The target is a bacterial addiction module toxin of the RelE/StbE family.

Target sequence: MVHPPCIGYEIIFSDEAKKALKKLDDQIISKIFKKTKQLRSEQACALNIKKLKSKNNLYRLRVGDYRIIYSIEHAKVIIYIIDIGHRRDIYNKMDRRLKLMSL

Starting nanobody, numbered sequentially along the chain: QVQLVESGGGLVQAGGSLRLSCAASGFGDDVWRMEWYRQAPGKEREGVASIKTVGHGTRYADSVKGRFTISRDNAKNTVYLQMNSLKPEDTAVYYCNVKAISDPRGEADYWGQGTQVTVSA

The predicted pose of the binder on its target:
């Protein structure tokens, strides 16, 4: 397991993640919600998660061809969904977003 | 503070038409799908029509294809169901459903109170 279970954590979507999500096909939206909800339960151990090497508490969840970038805010007891994107696009978005957020 | 208000139900003869409306307020731009469901007495609630708020994506139950049309007015955040060639088996309470991103839970469904549609033979 890449990080400790986030049992009972609340899930918050960034504005950018919301924009990306609404553009997707209905089936993909439902699958992403299902998988992100699992992050806050014991089912998290079955998820395809990678810790991002450049930042502490930053993770990537794989859902089919899509990647969900999130952080765990332990002090606030939240999982913050930073961005959602297709695997071919997410690296460019992620690099820009991470540089802007490192201030 | 969110609100769904359905209207347009009533009594109509078979072969007639009705237009249902569902006005959604307080959601901002968090809604990604709006749907119509119906429930006849003694039956399970069933999906009737569905529309995405961004892009294309309408769906219909087989029993209503060609007779019902779902549409959305983005400026008013309102969804419509145009029901033509109505049959007695269309008699039900029709419910509006909105799928929205809801902090802090991630997603939520919101339901209207329903509007009665009665189709007489």
């Amino acid at each position: 397991m890449v990080h400790p279970p986030c049992i009972g954590y609340e899930i918050i979507f960034s504005d950018e993640a919301k924009k990306a999500l609404k553009k997707l096909d209905d089936q993909i939206i439902s699958k992403i919600f299902k998988k992100t909800k699992q992050l806050r339960s014991e089912q998290a151990c079955a998820l395809n998660i990678k810790k991002l090497k450049s930042k502490n508490n930053l993770y990537r969840l794989r859902v089919g061809d899509y990647r969900i970038i999130y952080s765990i805010e332990h002090a606030k007891v939240i999982i913050y969904i930073i961005d959602i994107g297709h695997r071919r696009d997410i690296y460019n978005k992620m690099d820009r977003r991470l540089k802007l957020m490192s201030l | 503070q969110v609100q769904l208000v359905e209207s347009g139900g009533g009594l109509v003869q078979a072969g007639g038409s009705l237009r249902l409306s569902c006005a959604a307020s307080g959601f901002g731009d968090d809604v990604w799908r709006m749907e119509w469901y119906r429930q006849a007495p003694g039956k399970e609630r069933e999906g009737v029509a569905s529309i995405k708020t961004v892009g294309h994506g309408t769906r219909y139950a087989d029993s209503v294809k060609g007779r019902f049309t779902i549409s959305r007015d983005n400026a008013k955040n309102t969804v419509y169901l145009q029901m033509n060639s109505l049959k007695p088996e269309d008699t039900a309470v029709y419910y509006c459903n909105v799928k929205a991103i809801s902090d802090p839970r991630g997603e939520a469904d919101y339901w209207g109170q329903g509007t009665q549609v009665t189709v007489s033979a």

All structures and binding effects here are computed predictions, not measurements.

## Variant 1: framework and CDR3

Consider Val48Leu/Ala100Asp/Asp103Gly. Does it raise, lower, or preserve predicted binding?

Result: It lowers it, and no reliable complex emerges. Of the three original residues, only Asp103 steadily touches the target, at Ile12. Glycine may loosen the loop there, but the other mutations could also be responsible. The starting design remains the current lead.

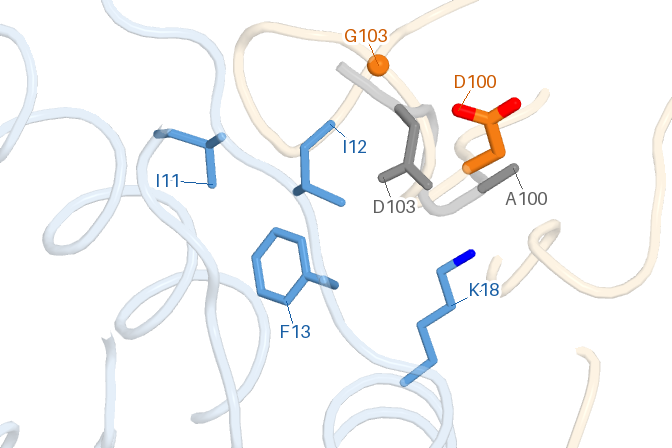
Asp103Gly and Ala100Asp near target Ile11, Ile12, Phe13 and Lys18, with old side chains gray, new ones orange and target residues blue. In every panel, a dashed line is a polar contact in that particular model; a bond that most other predictions lack is treated as absent in the text.

## Variant 2: CDR1 and CDR2

Does the Asp29Ser/Val54Phe variant lose predicted affinity?

Result: Yes, affinity is lost in the model, and the pose becomes uncertain. Both original residues meet target Lys22, Asp29 through a backbone hydrogen bond and Val54 by packing. Serine could keep that bond, so crowding by phenylalanine is one possible explanation.

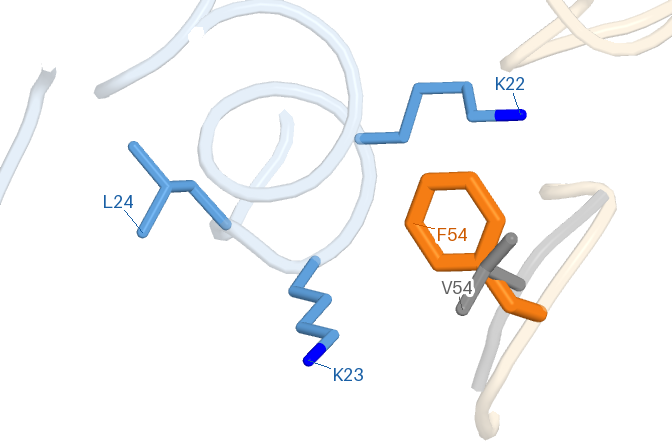
Val54Phe overlaid on the earlier pose, beside target Lys22, Lys23 and Leu24.

## Variant 3: CDR3

Does Ile101Tyr/Asp103Ser impair modelled binding?

Result: Yes, binding is predicted to suffer, with no dependable placement. Ile101 rests against target Phe13, Lys18 and Phe33, a largely greasy patch that may not accommodate tyrosine. Serine also replaces the residue touching target Ile12.

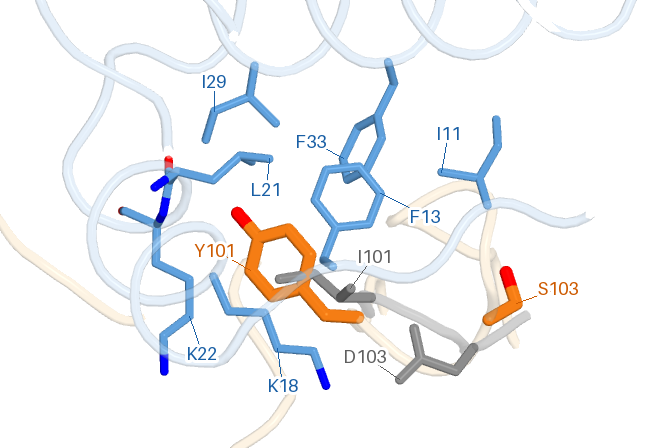
Ile101Tyr and Asp103Ser overlaid on the earlier pose, near target Phe13, Lys18 and Phe33.

## Variant 4: CDR1

Is predicted binding impaired by Asp30Glu/Val31Tyr?

Result: Yes, it is impaired, and the model cannot settle on a complex. Asp30 forms a salt bridge with target Lys18, while Val31 only grazes target Lys22. Both replacements are larger and may fit poorly, although glutamate keeps the charge.

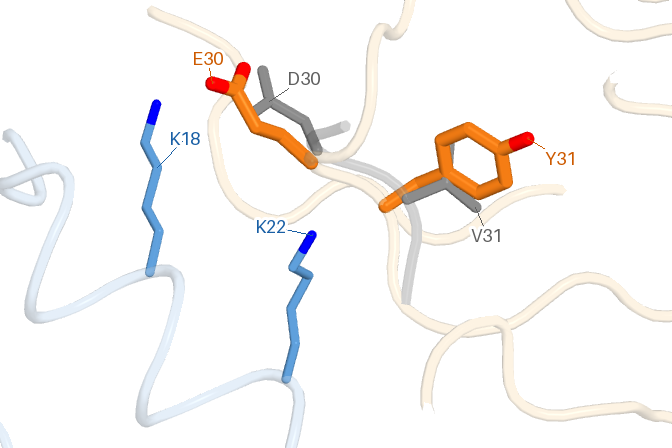
Asp30Glu and Val31Tyr overlaid on the earlier pose, near target Lys18 and Lys22.

## Variant 5: CDR2 and CDR3

Consider Val54Glu/Arg105Tyr/Glu107Tyr. Does predicted binding rise, fall, or hold?

Result: It roughly holds. Glu54 keeps valine's contact with target Lys22 and adds Lys23. Tyr105 brushes target Lys37, where arginine had no steady contact. Tyr107 stays against target Phe33 and adds a hydrogen bond to Ser30. The extra contacts bring no clear gain, so the starting design stays.

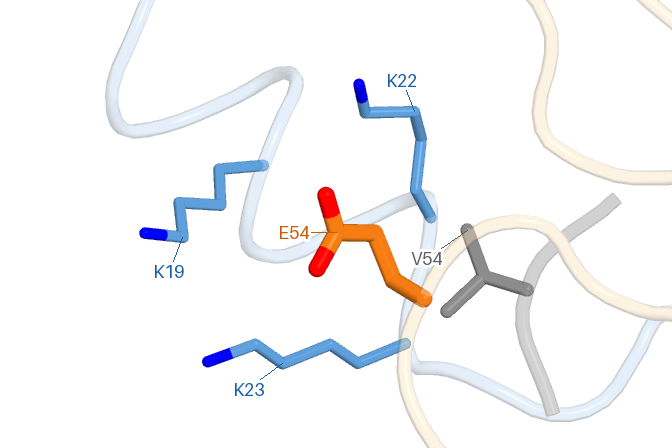
Val54Glu beside target Lys19, Lys22 and Lys23.

## Variant 6: CDR3

Does the Asp103Pro/Asp109Glu variant lose predicted affinity?

Result: No, it is predicted to gain a great deal. Pro103 lies against target Ile12, as aspartate did, and neither residue at 109 steadily touches the target. Elsewhere, binder Lys52 now leans on target Asp26, and binder Arg105 approaches the like-charged target Arg40.

Proline may stiffen the loop and offer a better nonpolar partner for isoleucine, though its effect is not isolated. Both mutations enter the current lead.

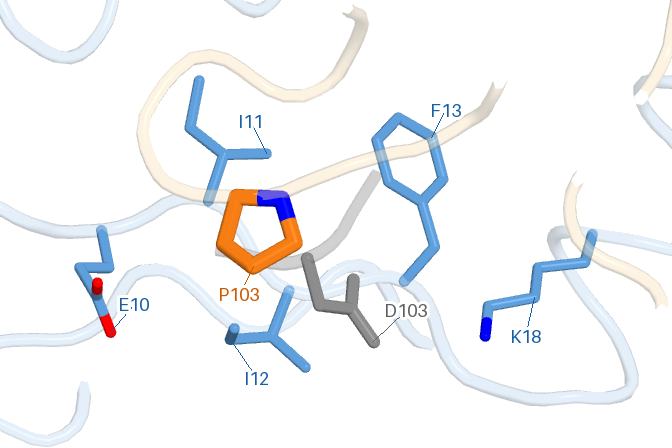
Asp103Pro near target Glu10, Ile11, Ile12 and Phe13.

## Variant 7: CDR3

Does Ile101Met/Gly106Leu impair modelled binding?

Result: Yes, severely, leaving no trustworthy pose. In the current lead, Ile101 nestles among target Phe13, Lys18, Leu21 and Phe33, while Gly106 skims target Ile11, Phe13 and Phe33. A flexible methionine and an added leucine may disturb this close fit.

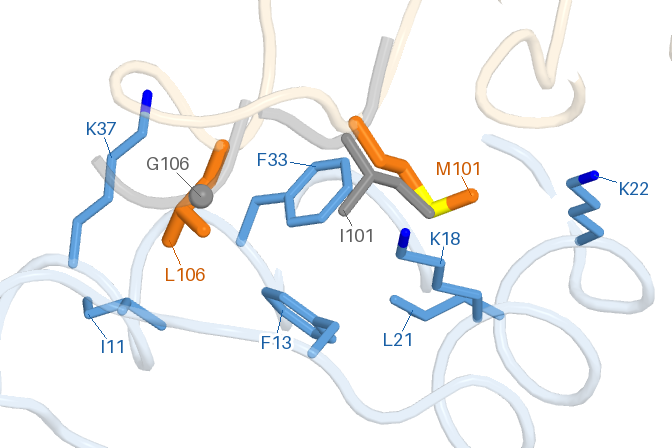
Ile101Met and Gly106Leu near target Ile11, Phe13, Leu21 and Phe33.

## Variant 8: CDR3

Is predicted binding impaired by Pro104Lys/Arg105Leu/Glu107Val?

Result: Yes, greatly. Lys104 still touches target Glu10 but loses proline's backbone hydrogen bond with target Ile11. Leu105 largely gives up arginine's packing on target Lys37. Val107 keeps target Phe33 but cannot replace glutamate's salt bridge to Lys37. Binder Pro103 also leaves target Ile12, suggesting a less well seated loop.

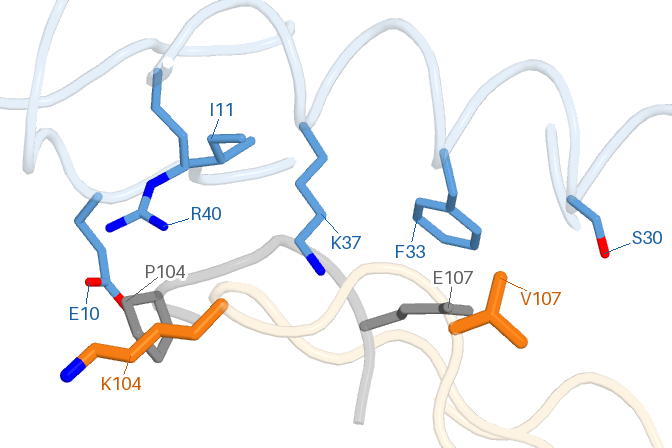
Pro104Lys and Glu107Val near target Glu10, Ile11, Phe33 and Lys37.

## Variant 9: CDR2 and CDR3

Consider Val54Glu/Pro103Ile. Does it raise, lower, or preserve predicted binding?

Result: It lowers it sharply. Glu54 gains a salt bridge to target Lys22 but loses valine's contact with Lys23. Ile103 moves from target Ile12 to Ile11 and Phe33. The binder also loses Pro104's backbone bond and Glu107's salt bridge. Since Val54Glu was tolerated in variant 5, replacing proline is the likelier cause.

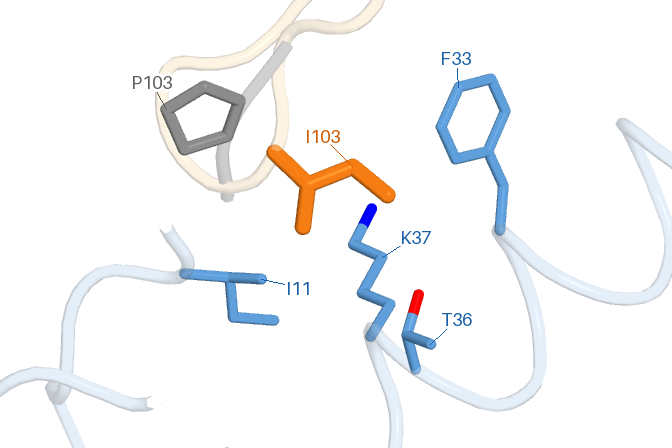
Pro103Ile near target Ile11, Phe33 and Lys37, with the old binder overlaid on the new pose.

## Variant 10: CDR3

Does the Pro103Asn/Gly106Leu/Ala108Glu variant lose predicted affinity?

Result: Yes, a large amount. Asn103 keeps target Ile12 and adds a hydrogen bond to the Phe13 backbone. Leu106 presses on target Ile11, Phe13, Phe33 and Lys37, while position 108 still lacks steady contact. However, binder Trp32 loses target Phe33, binder Lys52 loses its packing on target Asp26, and Pro104's backbone bond disappears. The new contacts seem to displace more useful ones.

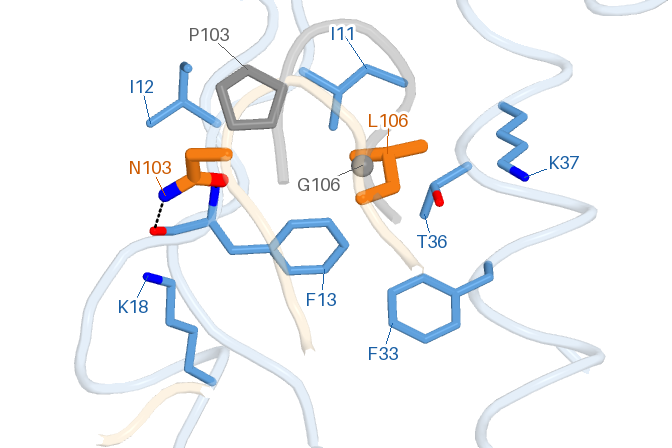
Gly106Leu and Pro103Asn near target Ile11, Ile12, Phe13 and Phe33.

## Variant 11: CDR2 and CDR3

Does Lys52Tyr/Arg105Lys impair modelled binding?

Result: Yes, heavily, and the placement becomes unreliable. Lys52 donates hydrogen bonds to the backbone of target Lys22 and Leu24 and lies against Asp26. Tyrosine lacks the charged amine suited to that spot. Arg105Lys, beside target Lys37, keeps its charge and looks the milder change.

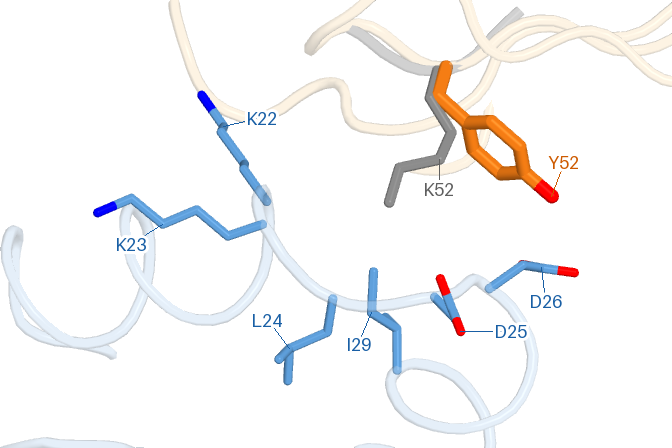
Lys52Tyr near target Lys22, Leu24 and Asp26.

## Variant 12: CDR2 and CDR3

Is predicted binding impaired by Lys52Val/Pro103Leu/Glu107Phe?

Result: Yes, badly, with no credible complex. Valine cannot make Lys52's side-chain hydrogen bonds, leucine removes the rigid proline beside target Ile12, and phenylalanine cannot form a salt bridge with target Lys37. Any of these could contribute.

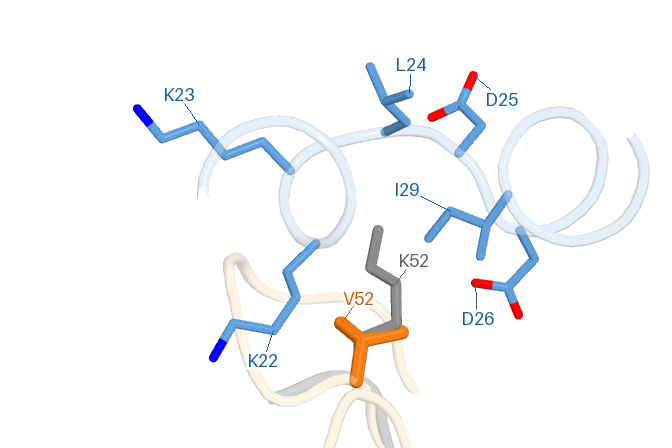
Lys52Val overlaid on the earlier pose, near target Lys22, Leu24 and Asp26.

## Variant 13: CDR2 and CDR3

Consider Lys52Trp/Pro103Met. Does predicted binding rise, fall, or hold?

Result: It falls steeply, and the pose is again unresolved. Aromatic and small nonpolar replacements for Lys52 have all accompanied large losses, suggesting that its amine matters at the target backbone. Yet none came alone, and here the proline against target Ile12 goes too.

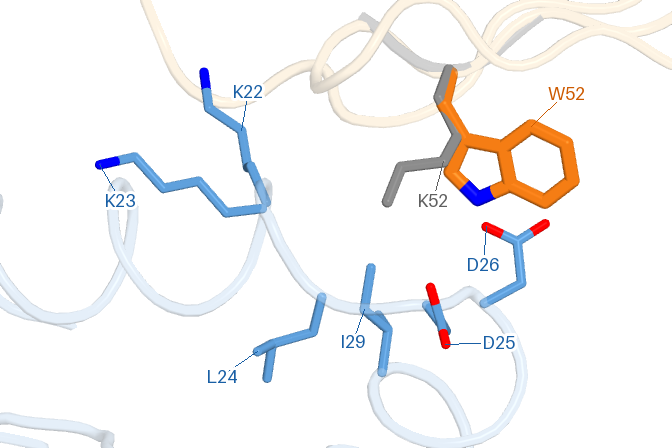
Lys52Trp overlaid on the earlier pose, near target Lys22, Leu24 and Asp26.

## Variant 14: CDR3

Does the Ala100Val/Pro103Ala/Arg105Leu variant lose predicted affinity?

Result: Yes, it loses much of it. Position 100 still has no steady contact, while packing dwindles to a light touch between Ala103 and target Ile12, and between Leu105 and target Lys37. Binder Glu107 loses its salt bridge, and binder Lys52 and Val54 each lose a contact, so the loosening appears to spread beyond CDR3.

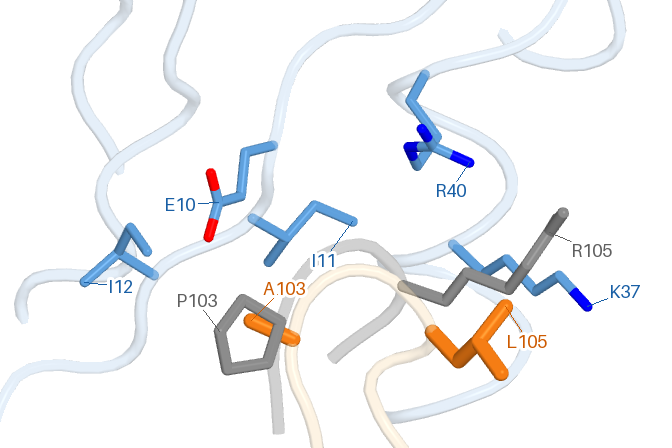
Pro103Ala and Arg105Leu near target Ile11, Ile12, Lys37 and Arg40.

## Variant 15: all three CDRs

Does Asp30Asn/Ser50Gly/Arg105Glu impair modelled binding?

Result: No, it improves it. Where Arg105 faced a like charge, Glu105 forms salt bridges with target Lys37 and Arg40, while binder Glu107 gives up its bridge to Lys37. The backbone of binder Pro104 gains a hydrogen bond to target Arg40. Asn30 trades a salt bridge with target Lys18 for a hydrogen bond, and position 50 has no steady contact before or after.

The charge reversal is the most plausible source of the gain, though it is not tested alone. All three mutations join the current lead.

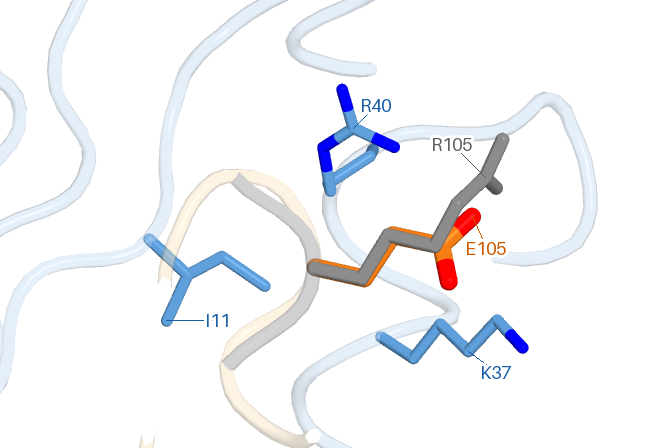
Arg105Glu near target Ile11, Lys37 and Arg40.

## Variant 16: CDR2 and CDR3

Is predicted binding impaired by Val54Thr/Ile101Leu?

Result: Yes, greatly, although both swaps look conservative. Thr54 keeps target Lys22 but loses Lys23, and Leu101 keeps target Phe13, Lys18 and Phe33 but loses Leu21. Binder Glu105 also loses its bridge to target Arg40. Side-chain shape may matter here as much as hydrophobicity.

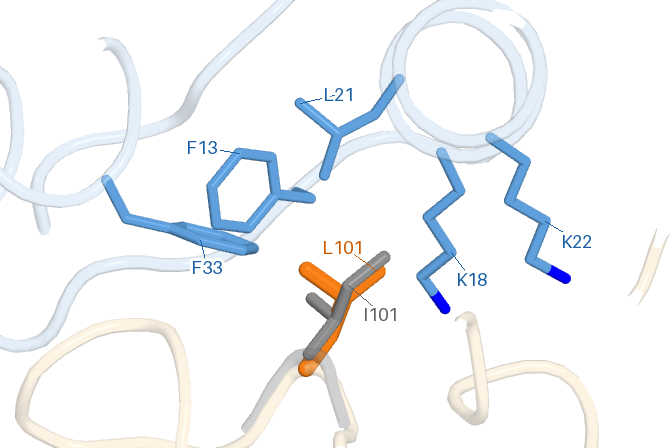
Ile101Leu near target Phe13, Lys18, Leu21 and Phe33.

## Variant 17: all three CDRs

Consider Val31Leu/Thr53Ser/Pro103Trp. Does it raise, lower, or preserve predicted binding?

Result: It lowers it markedly. Leu31 grazes target Lys22 as valine did, while Ser53 loses threonine's faint contact there. Trp103 leaves target Ile12 for the patch Ile101 occupies in the current lead, and the pose shifts. New CDR3 contacts apparently fail to offset the loss of binder Asn30's bond to target Lys18, binder Trp32's packing on target Phe33, and binder Lys52's bond to target Lys22.

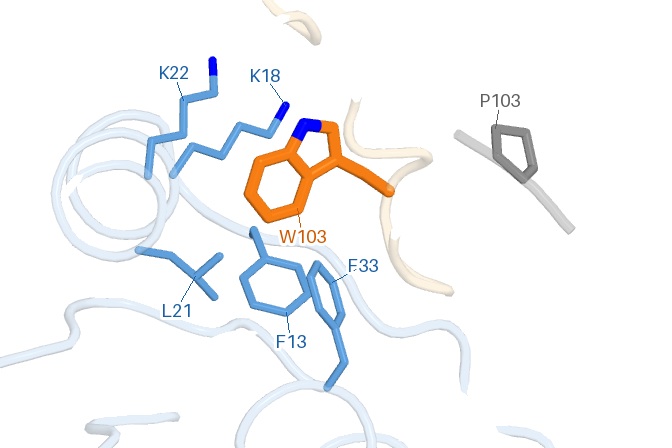
Pro103Trp near target Phe13, Lys18, Leu21 and Phe33, with the old binder overlaid on the new pose.

## What the predictions favor

The best design is variant 15, carrying Asp30Asn/Ser50Gly/Asp103Pro/Arg105Glu/Asp109Glu. Its interface is confidently modelled, and it is predicted to bind far better than the starting nanobody.

Final sequence: QVQLVESGGGLVQAGGSLRLSCAASGFGDNVWRMEWYRQAPGKEREGVAGIKTVGHGTRYADSVKGRFTISRDNAKNTVYLQMNSLKPEDTAVYYCNVKAISPPEGEAEYWGQGTQVTVSA

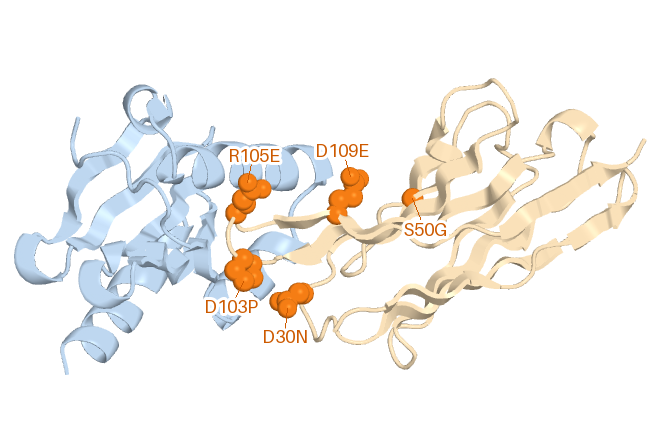
The final complex, with the target pale blue, the binder pale orange and mutated side chains as orange spheres.

The predictions favor a closely fitted nonpolar core: binder Ile101 against target Phe13, Leu21 and Phe33, and binder Trp32 against target Ile29 and Phe33. Prolines at binder positions 103 and 104 appear to hold CDR3 along the target strand from Glu10 to Ile12.

Around that core, they favor complementary charges: binder Glu105 toward target Lys37 and Arg40, binder Asp29 with a polar residue at 30 toward target Lys18, and binder Arg33 toward target Asp26. Binder Lys52 supplies an amine for the target backbone at Lys22 and Leu24, with binder Val54 packing alongside.

Although every variant combines mutations, the pattern argues against replacing binder Lys52, Ile101 or either proline, adding bulk at Gly106, or pointing a positive charge at target Arg40.